# A nanobody against a DUF7683 domain-containing protein

The target is a DUF7683 domain-containing protein from Chitinophagaceae.

Target sequence: MGSKNLLDKLERVERTINIYRLSDDELIDEVNIDSISFESLTKIVPPPAEDPLLYDGYRLNAEQLKELNSQVDNKIDLRFDLFYYILVCGGVYNW

Starting nanobody, numbered sequentially along the chain: QVQLVESGGGLVQAGGSLRLSCAASGFTLSKYAVWWYRQAPGKEREWVAAIYDDGSYTWYADSVKGRFTISRDNAKNTVYLQMNSLKPEDTAVYYCNVKAPLRGGATEDYWGQGTQVTVSA

Predicted structure:
Amino acid sequence: MGSKNLLDKLERVERTINIYRLSDDELIDEVNIDSISFESLTKIVPPPAEDPLLYDGYRLNAEQLKELNSQVDNKIDLRFDLFYYILVCGGVYNW
Amino acid sequence: QVQLVESGGGLVQAGGSLRLSCAASGFTLSKYAVWWYRQAPGKEREWVAAIYDDGSYTWYADSVKGRFTISRDNAKNTVYLQMNSLKPEDTAVYYCNVKAPLRGGATEDYWGQGTQVTVSA
Repeated sequence: MGSKNLLDKLERVERTINIYRLSDDELIDEVNIDSISFESLTKIVPPPAEDPLLYDGYRLNAEQLKELNSQVDNKIDLRFDLFYYILVCGGVYNW
Repeated sequence: QVQLVESGGGLVQAGGSLRLSCAASGFTLSKYAVWWYRQAPGKEREWVAAIYDDGSYTWYADSVKGRFTISRDNAKNTVYLQMNSLKPEDTAVYYCNVKAPLRGGATEDYWGQGTQVTVSA
């Protein structure tokens, strides 16, 4: 893994809801939510002034998750007794 | 080989206008959101404006809203910052920035060398 530049290898940018197990913080799943427009996303997760494009990770509360779930085709199973959910932005790279 | 190069800076009187360019080489800029930052002498670098990869969304710092416009020409691999109604407090080195998103919300930042903007009273 000696690549010094990622910029010429990026296939796409994607947004996911990452699902973590509360008991051990293990990443269980990544659910793509790119079907939700960025405009709609910012109404659900208002960007802070320092991160207007929501590039950081944001732990989602129940209200935000229920609203996101109402807009996706593949519903996320909401089990707050078992999991926590983080909105994440990431790159998909083509090596 | 990957490069960001800012241009278009200069000396201008207050109330004047400048158009900055950020040209990318060695990669396809249309895959990336682009930020403009600025840094005045003795101050920390601050963000100014951002544009999404397809140009569908733009954001501005409160200090420049209504005066600055970010745009992109993906066929030319270039992003622009149109600066109108310039004030002496806009004096700074202006940088463009591209972030390579990593897993887990982290990024790797790529910066140009900057272009100087000086606004005289």

Every structure and every outcome below is a computational prediction; none comes from an assay.

## CDR2 and the rim of CDR1

The first candidate carries Y52->D + Y57->S + D109->N. With these swaps in place, the target is predicted to be engaged better than by the starting design, so this candidate becomes the parent. In the start, Y52 in CDR2 hydrogen-bonds to the target's R15 and packs against its L53. Y57, also in CDR2, lies against the target's F38 and E39 and hydrogen-bonds to the E39 backbone. D52 keeps only a light touch on L53, and S57 reaches nothing steadily. Position 109 in CDR3 makes no steady contact in either form. Elsewhere, K31 and Y110 each lose a hydrogen bond to the target's backbone, while P101 gains packing on C89. The contacts mostly shrink, so they don't explain the gain, and the three swaps can't be separated here.

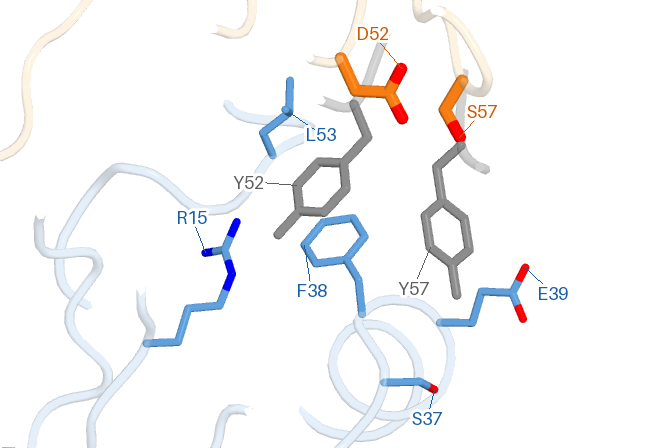
Close-up of Y52->D and Y57->S, with the old side chains gray, the new ones orange, and the target's residues, including R15, F38, E39 and L53, blue. Here and below, any dashes link polar atoms that lie close in one sampled model; the text goes by what most predictions agree on, which may be fewer bonds.

The next candidate is G26->A. When this swap is modeled, the complex with the target is unaffected, and the parent stays. G26, at the edge of CDR1, only grazes the target's D8; A26 grazes D8 and N5. One extra methyl group is probably too small a change to matter at so light a contact.

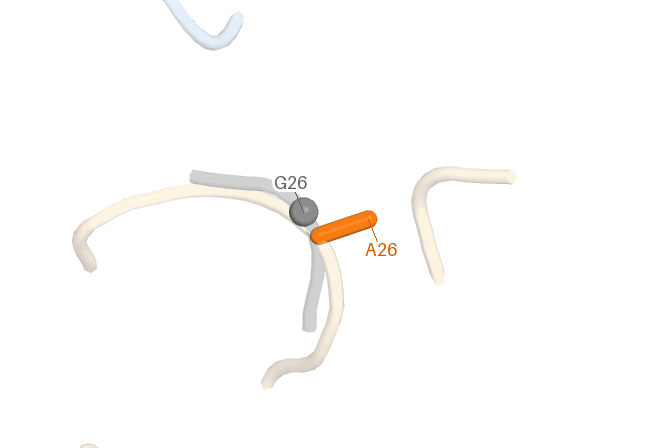
Close-up of G26->A, where no target residue is close enough to be drawn.

## The CDR1 tyrosine and the glycines of CDR3

Now Y32->I + G104->R + G105->M. For this trio, predicted binding is lower than the parent's, and it is set aside. Y32 in CDR1 hydrogen-bonds to the backbone of the target's L7 and packs on L7 and L10; I32 keeps only the packing on L7. In CDR3, R104 loses the light touches G104 makes on N18, Y20 and V88, while M105 leaves Y55, V88 and C89 to pack on I86. P101 also loses its packing on G91. New backbone hydrogen bonds from G26 and T28, and W59 packing on F38, don't make up for this. An isoleucine side chain can't hydrogen-bond, which may be part of the cost, though three swaps share it.

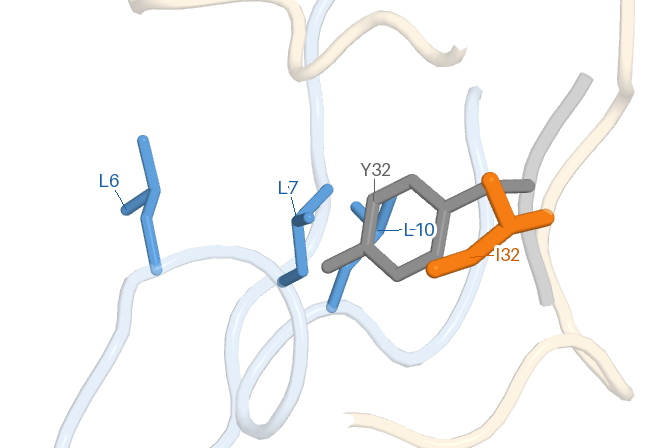
Close-up of Y32->I near the target's L6, L7 and L10.

Another candidate joins D52->Y + D53->K + A100->V. With these in place, the target is predicted to be engaged far worse than by the parent, which is kept. In the parent, D52 in CDR2 grazes the target's L53, its neighbor D53 touches nothing steadily, and A100 in CDR3 brushes L6, L7 and Y93. The model can't place the new candidate reliably, so there are no new contacts to interpret. Tyrosine at 52 is the starting residue, but nothing here shows which swap does the damage.

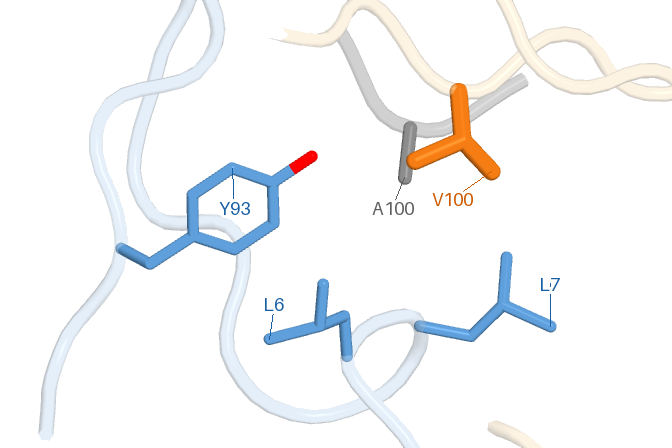
Close-up of A100->V near the target's L6, L7 and Y93.

Next comes N109->D, which restores the starting residue. When it is modeled, the complex is unaffected, and the parent stands. Neither side chain touches the target steadily; the one change is that W59 gains packing on F38. The first candidate's predicted gain therefore doesn't seem to depend on N109.

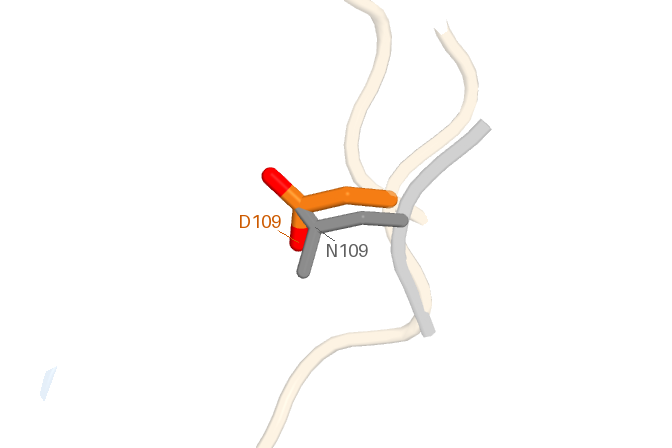
Close-up of N109->D, where no target residue is close enough to be drawn.

F27->I + A50->M follows. For this pair, predicted binding is far lower, and the parent remains. F27 in CDR1 packs on the target's L7 and D8, while A50 in CDR2 lightly touches P52 and L53. Again the model settles on no trustworthy pose, so the new contacts are unknown. Losing the aromatic ring at 27 or adding bulk at 50 could be to blame; the pair doesn't say which.

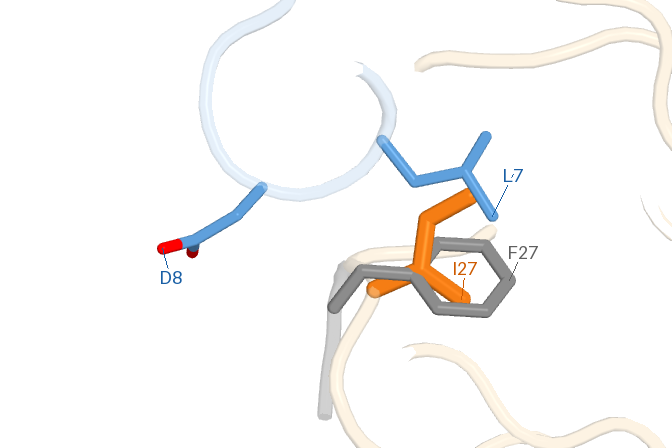
Close-up of F27->I, the variant laid onto the earlier design's pose, with the target's L7 and D8.

The next candidate is Y32->W + R103->S + G105->R. With these swaps in place, the target is predicted to be engaged worse than by the parent, which is retained. W32 keeps the hydrogen bond to the L7 backbone and the packing on L7 and L10, and adds Y93, so its own contacts don't account for the loss. In CDR3, S103 gives up a light touch on the target's E30, and R105 trades its glycine's brushes with Y55, V88 and C89 for packing on G57. P101 loses G91, and W59 exchanges P52 for F38. Removing a positive charge near E30 may contribute.

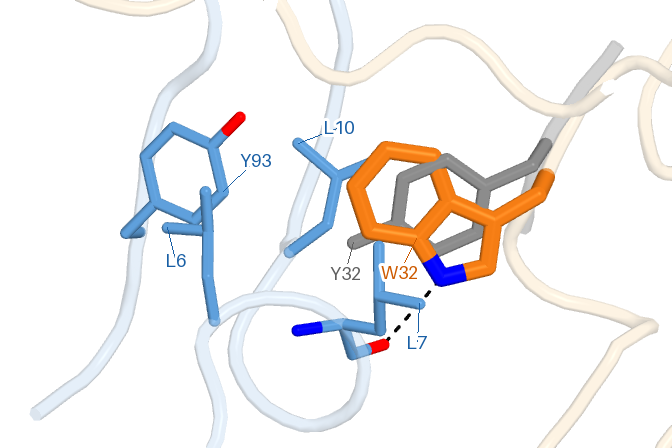
Close-up of Y32->W near the target's L6, L7, L10 and Y93.

Then G105->L + T107->N. When this pair is modeled, the complex is destabilized, and the parent holds its place. N107 in CDR3 gains hydrogen bonds to the Y55 backbone and to D56, where T107 only grazes Y55. L105, however, loses the glycine's light contacts with Y55, V88 and C89. P101 now packs on V13 and forms a backbone hydrogen bond with G91 instead of packing on it. Leucine may simply be too large at 105, but the swaps aren't tested apart.

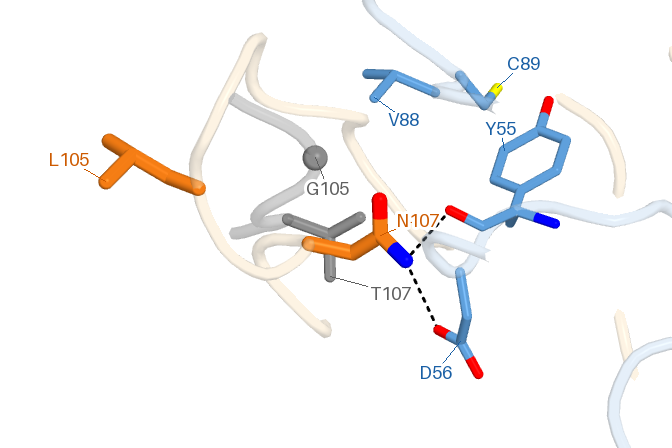
Close-up of T107->N and G105->L near the target's Y55, D56, V88 and C89.

## The aromatic floor and the ends of CDR3

W59->Y is tried alone. For this swap, predicted binding is steady, and the parent is unchanged. W59 in CDR2 packs on the target's P52 and L53, and Y59 does the same. Either aromatic ring appears enough to cover this greasy pair.

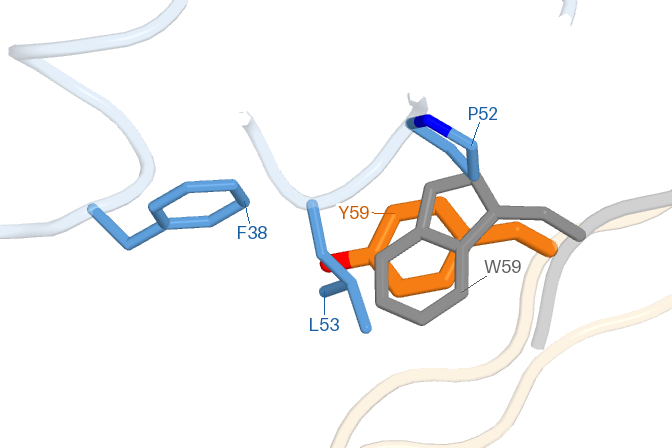
Close-up of W59->Y near the target's F38, P52 and L53.

The following candidate holds A100->L + G104->W + Y110->V, all in CDR3. With them in place, the target is predicted to be engaged far worse than by the parent, which stays. L100 packs firmly on L6, L7 and Y93, where A100 only brushes them, and W104 leaves N18, Y20 and V88 for L27. V110, by contrast, loses Y110's packing on L7. V2 lets go of N5, and W59 gives up P52 for F38, though W35 gains P52. The missing aromatic ring at 110 may hurt, but bulk at 100 or 104 is equally open to suspicion.

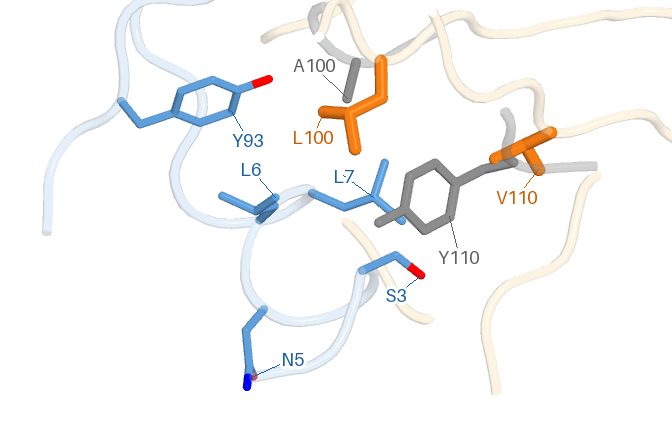
Close-up of A100->L and Y110->V near the target's S3, N5, L6, L7 and Y93.

A50->Q is another single swap. When it is modeled, the complex is destabilized, and the parent is kept. Q50 hydrogen-bonds to the backbone of the target's A49 and packs on E50 and P52, more than A50 ever does. Yet W35 loses both L53 and Y55, and W59 loses L53. Gains by V2, K31 and A33 don't offset this. The larger, polar side chain probably costs more in aromatic packing than it earns itself.

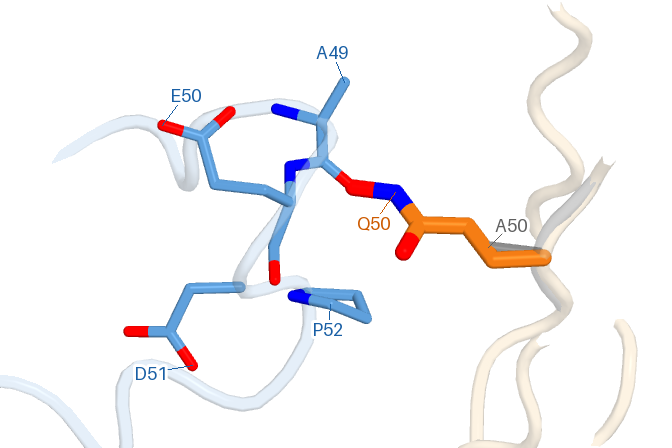
Close-up of A50->Q, the old binder laid onto the new pose, with the target's A49, E50, D51 and P52.

## CDR2 and its acidic neighbor

S57->R is also tested alone. For this swap, predicted binding is higher, and the candidate becomes the parent. S57 touches nothing steadily, whereas R57 packs on the target's F38 and forms a salt bridge with E39. A long, positively charged side chain plausibly suits a greasy residue beside an acidic one.

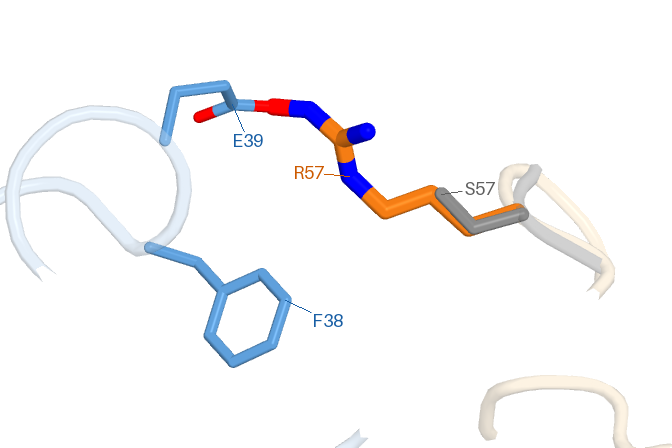
Close-up of S57->R near the target's F38 and E39.

## The CDR3 proline, the CDR1 tip and the charged loop

P101->Q + G104->W comes next. With both in place, the target is predicted to be engaged worse than by the new parent, which stays. P101 packs on Y55, C89, G90 and G91, and its backbone hydrogen-bonds to Y93. Q101 keeps most of this and adds side-chain hydrogen bonds to the backbones of Y55 and C89, plus a backbone one with G91. W104 makes the same light touches as G104, and K31 gains contacts with L10. By contacts alone the candidate should do well, so they don't explain the result.

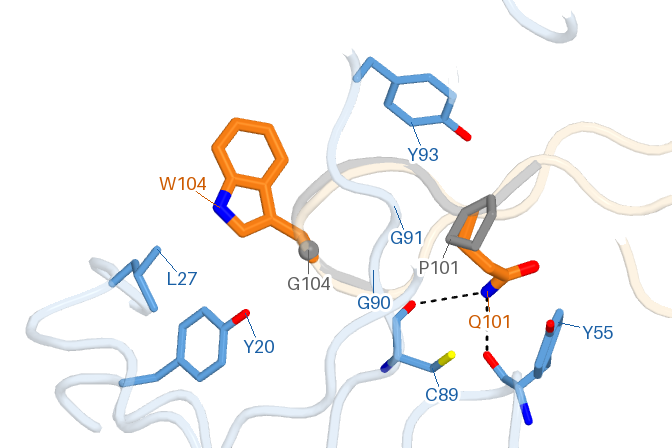
Close-up of P101->Q and G104->W near target residues including Y20, Y55, C89, G90, G91 and Y93.

Next, Y32->H + T107->K. When this pair is modeled, the complex is stabilized, and the candidate takes over as the parent. H32 keeps the hydrogen bond to the L7 backbone and the packing on L7 and L10. K107 packs on Y55, which T107 only grazes, and adds a salt bridge with the target's D56. K31 also reaches E11, and V98 packs on L7. The new opposite-charge pairing at 107 probably helps, but histidine's share is unresolved.

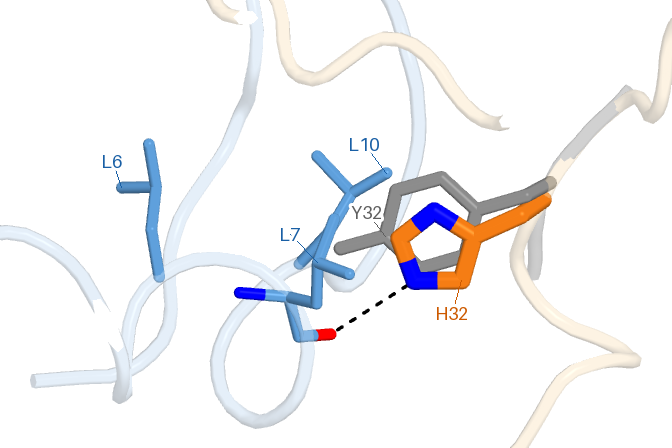
Close-up of Y32->H near the target's L6, L7 and L10.

F27->P + R57->W follows. For this pair, predicted binding is lower, and the parent remains. P27 still packs on L7 and D8. In this parent R57 packs on F38; W57 packs on E39 instead, and K31 loses E11. Tryptophan brings no positive charge to the acidic E39, a likely drawback, though proline at 27 may matter too.

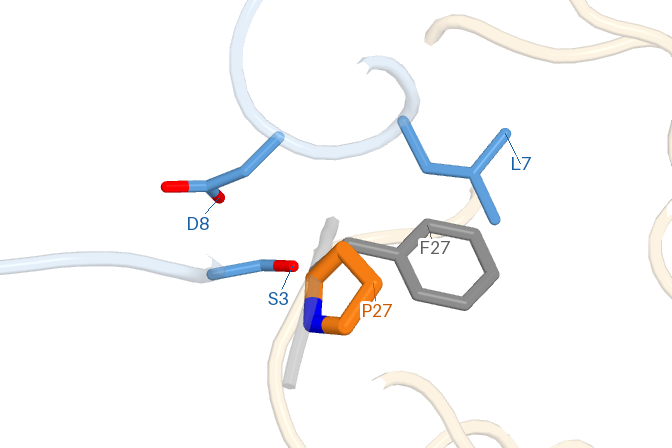
Close-up of F27->P near the target's S3, L7 and D8.

Then G26->P + P101->I. With these in place, the target is predicted to be engaged far worse than by the parent, which is retained. P26 still grazes D8. I101 keeps Y55, C89, G90 and the backbone hydrogen bond to Y93, but loses V13 and G91. F27 also loses D8, K31 loses E11 and V98 loses L7. The thinner packing fits the drop, but it can't be assigned to one swap.

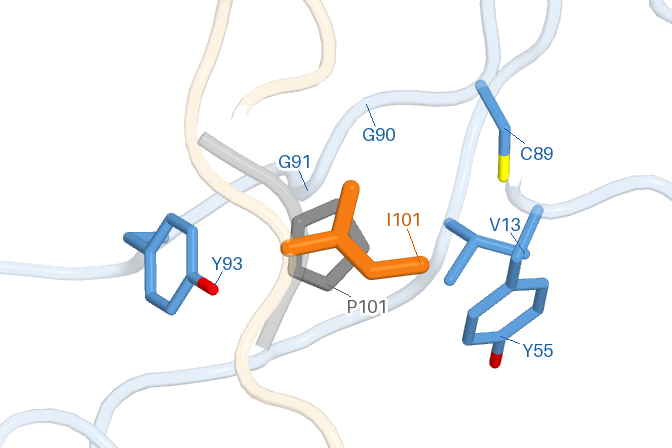
Close-up of P101->I near the target's V13, Y55, C89, G90, G91 and Y93.

F27->K + P101->L is the next pair. When it is modeled, the complex is destabilized, and the parent stays. K27 loses L7 and merely grazes D8, while L101 keeps everything P101 has except G91. W59 gains F38, and K31 loses E11. A charged lysine is probably a poor partner for the greasy L7.

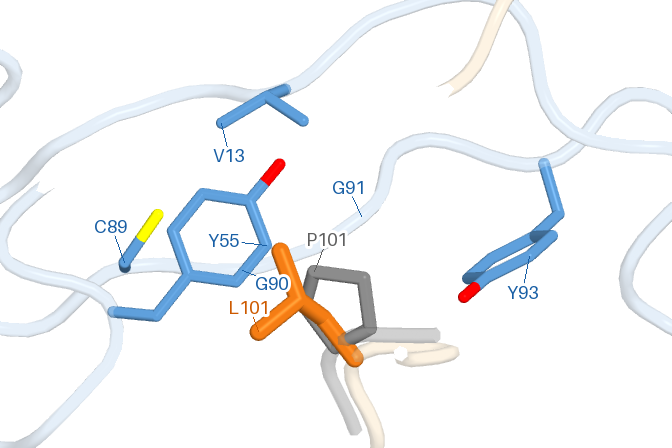
Close-up of P101->L near the target's V13, Y55, C89, G90, G91 and Y93.

Now R57->I + G104->P + Y110->F. For this trio, predicted binding is far lower, and the parent is kept. I57 touches nothing steadily, while P104 packs on V88. F110 still packs on L7 but loses Y110's hydrogen bond to the S3 backbone, since phenylalanine has no hydroxyl. F27 loses D8 and K31 loses E11. Losing both the arginine and that hydroxyl may add up, but the swaps aren't separated.

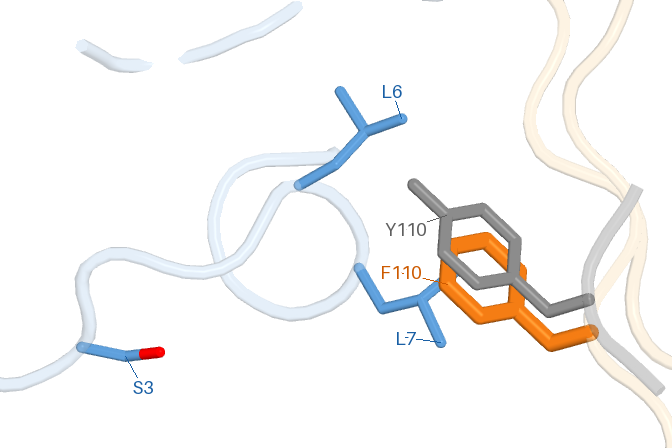
Close-up of Y110->F near the target's S3, L6 and L7.

H32->Y + D53->K + K107->T reverts positions 32 and 107 and adds a lysine in CDR2. With these in place, the target is predicted to be engaged worse than by the parent, which is unchanged. Y32 makes the same contacts as H32, and K53, like D53, makes none. T107 only grazes Y55 and loses the salt bridge with D56. K31 exchanges its contacts with E11 for hydrogen bonds to the D8 and L10 backbones, and F27 loses D8. The lost charge pairing at 107 is a likely factor.

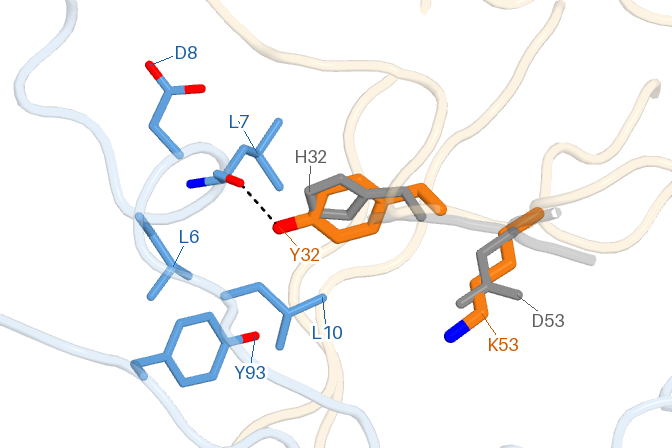
Close-up of H32->Y and D53->K near the target's L6, L7, D8, L10 and Y93.

## What this target wants from a binder

The best design overall is the parent that gained H32 and K107. It differs from the start by Y32->H, Y52->D, Y57->R, T107->K and D109->N, and is predicted to bind far better.

Final sequence: QVQLVESGGGLVQAGGSLRLSCAASGFTLSKHAVWWYRQAPGKEREWVAAIDDDGSRTWYADSVKGRFTISRDNAKNTVYLQMNSLKPEDTAVYYCNVKAPLRGGAKENYWGQGTQVTVSA

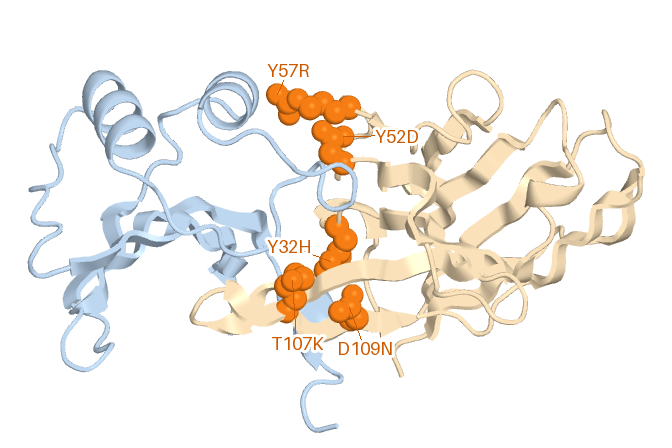
The whole final complex, target pale blue and binder pale orange, with the side chains that differ from the start as orange spheres.

The predictions favor a greasy, largely aromatic core ringed by positive charge. F27 and Y110 cover the target's L7; every replacement tried at either falls short, though always alongside other swaps. Position 32 favors a ring that can hydrogen-bond to the L7 backbone. Histidine and tyrosine both do so, but tryptophan does too and still sits in a weaker candidate, so the contact alone is no guarantee. W35 and an aromatic residue at 59 cover L53, with Y55 or P52 beside it.

The clearest single lesson is arginine at 57, facing F38 and E39. Lysine at 107, near Y55 and D56, has good but shared support. P101 fits the strand residues C89 to G91 better than glutamine, isoleucine or leucine appears to, again only in combinations.

The predictions advise against enlarging A50: glutamine alone is worse there. Larger residues at 100, 104 and 105 appear only in weaker candidates, so keeping these positions small is prudent rather than proven. G26->A and N109->D look neutral. Above all, extra contacts don't reliably mean a better prediction: a new hydrogen bond is worth little if it costs the packing around it.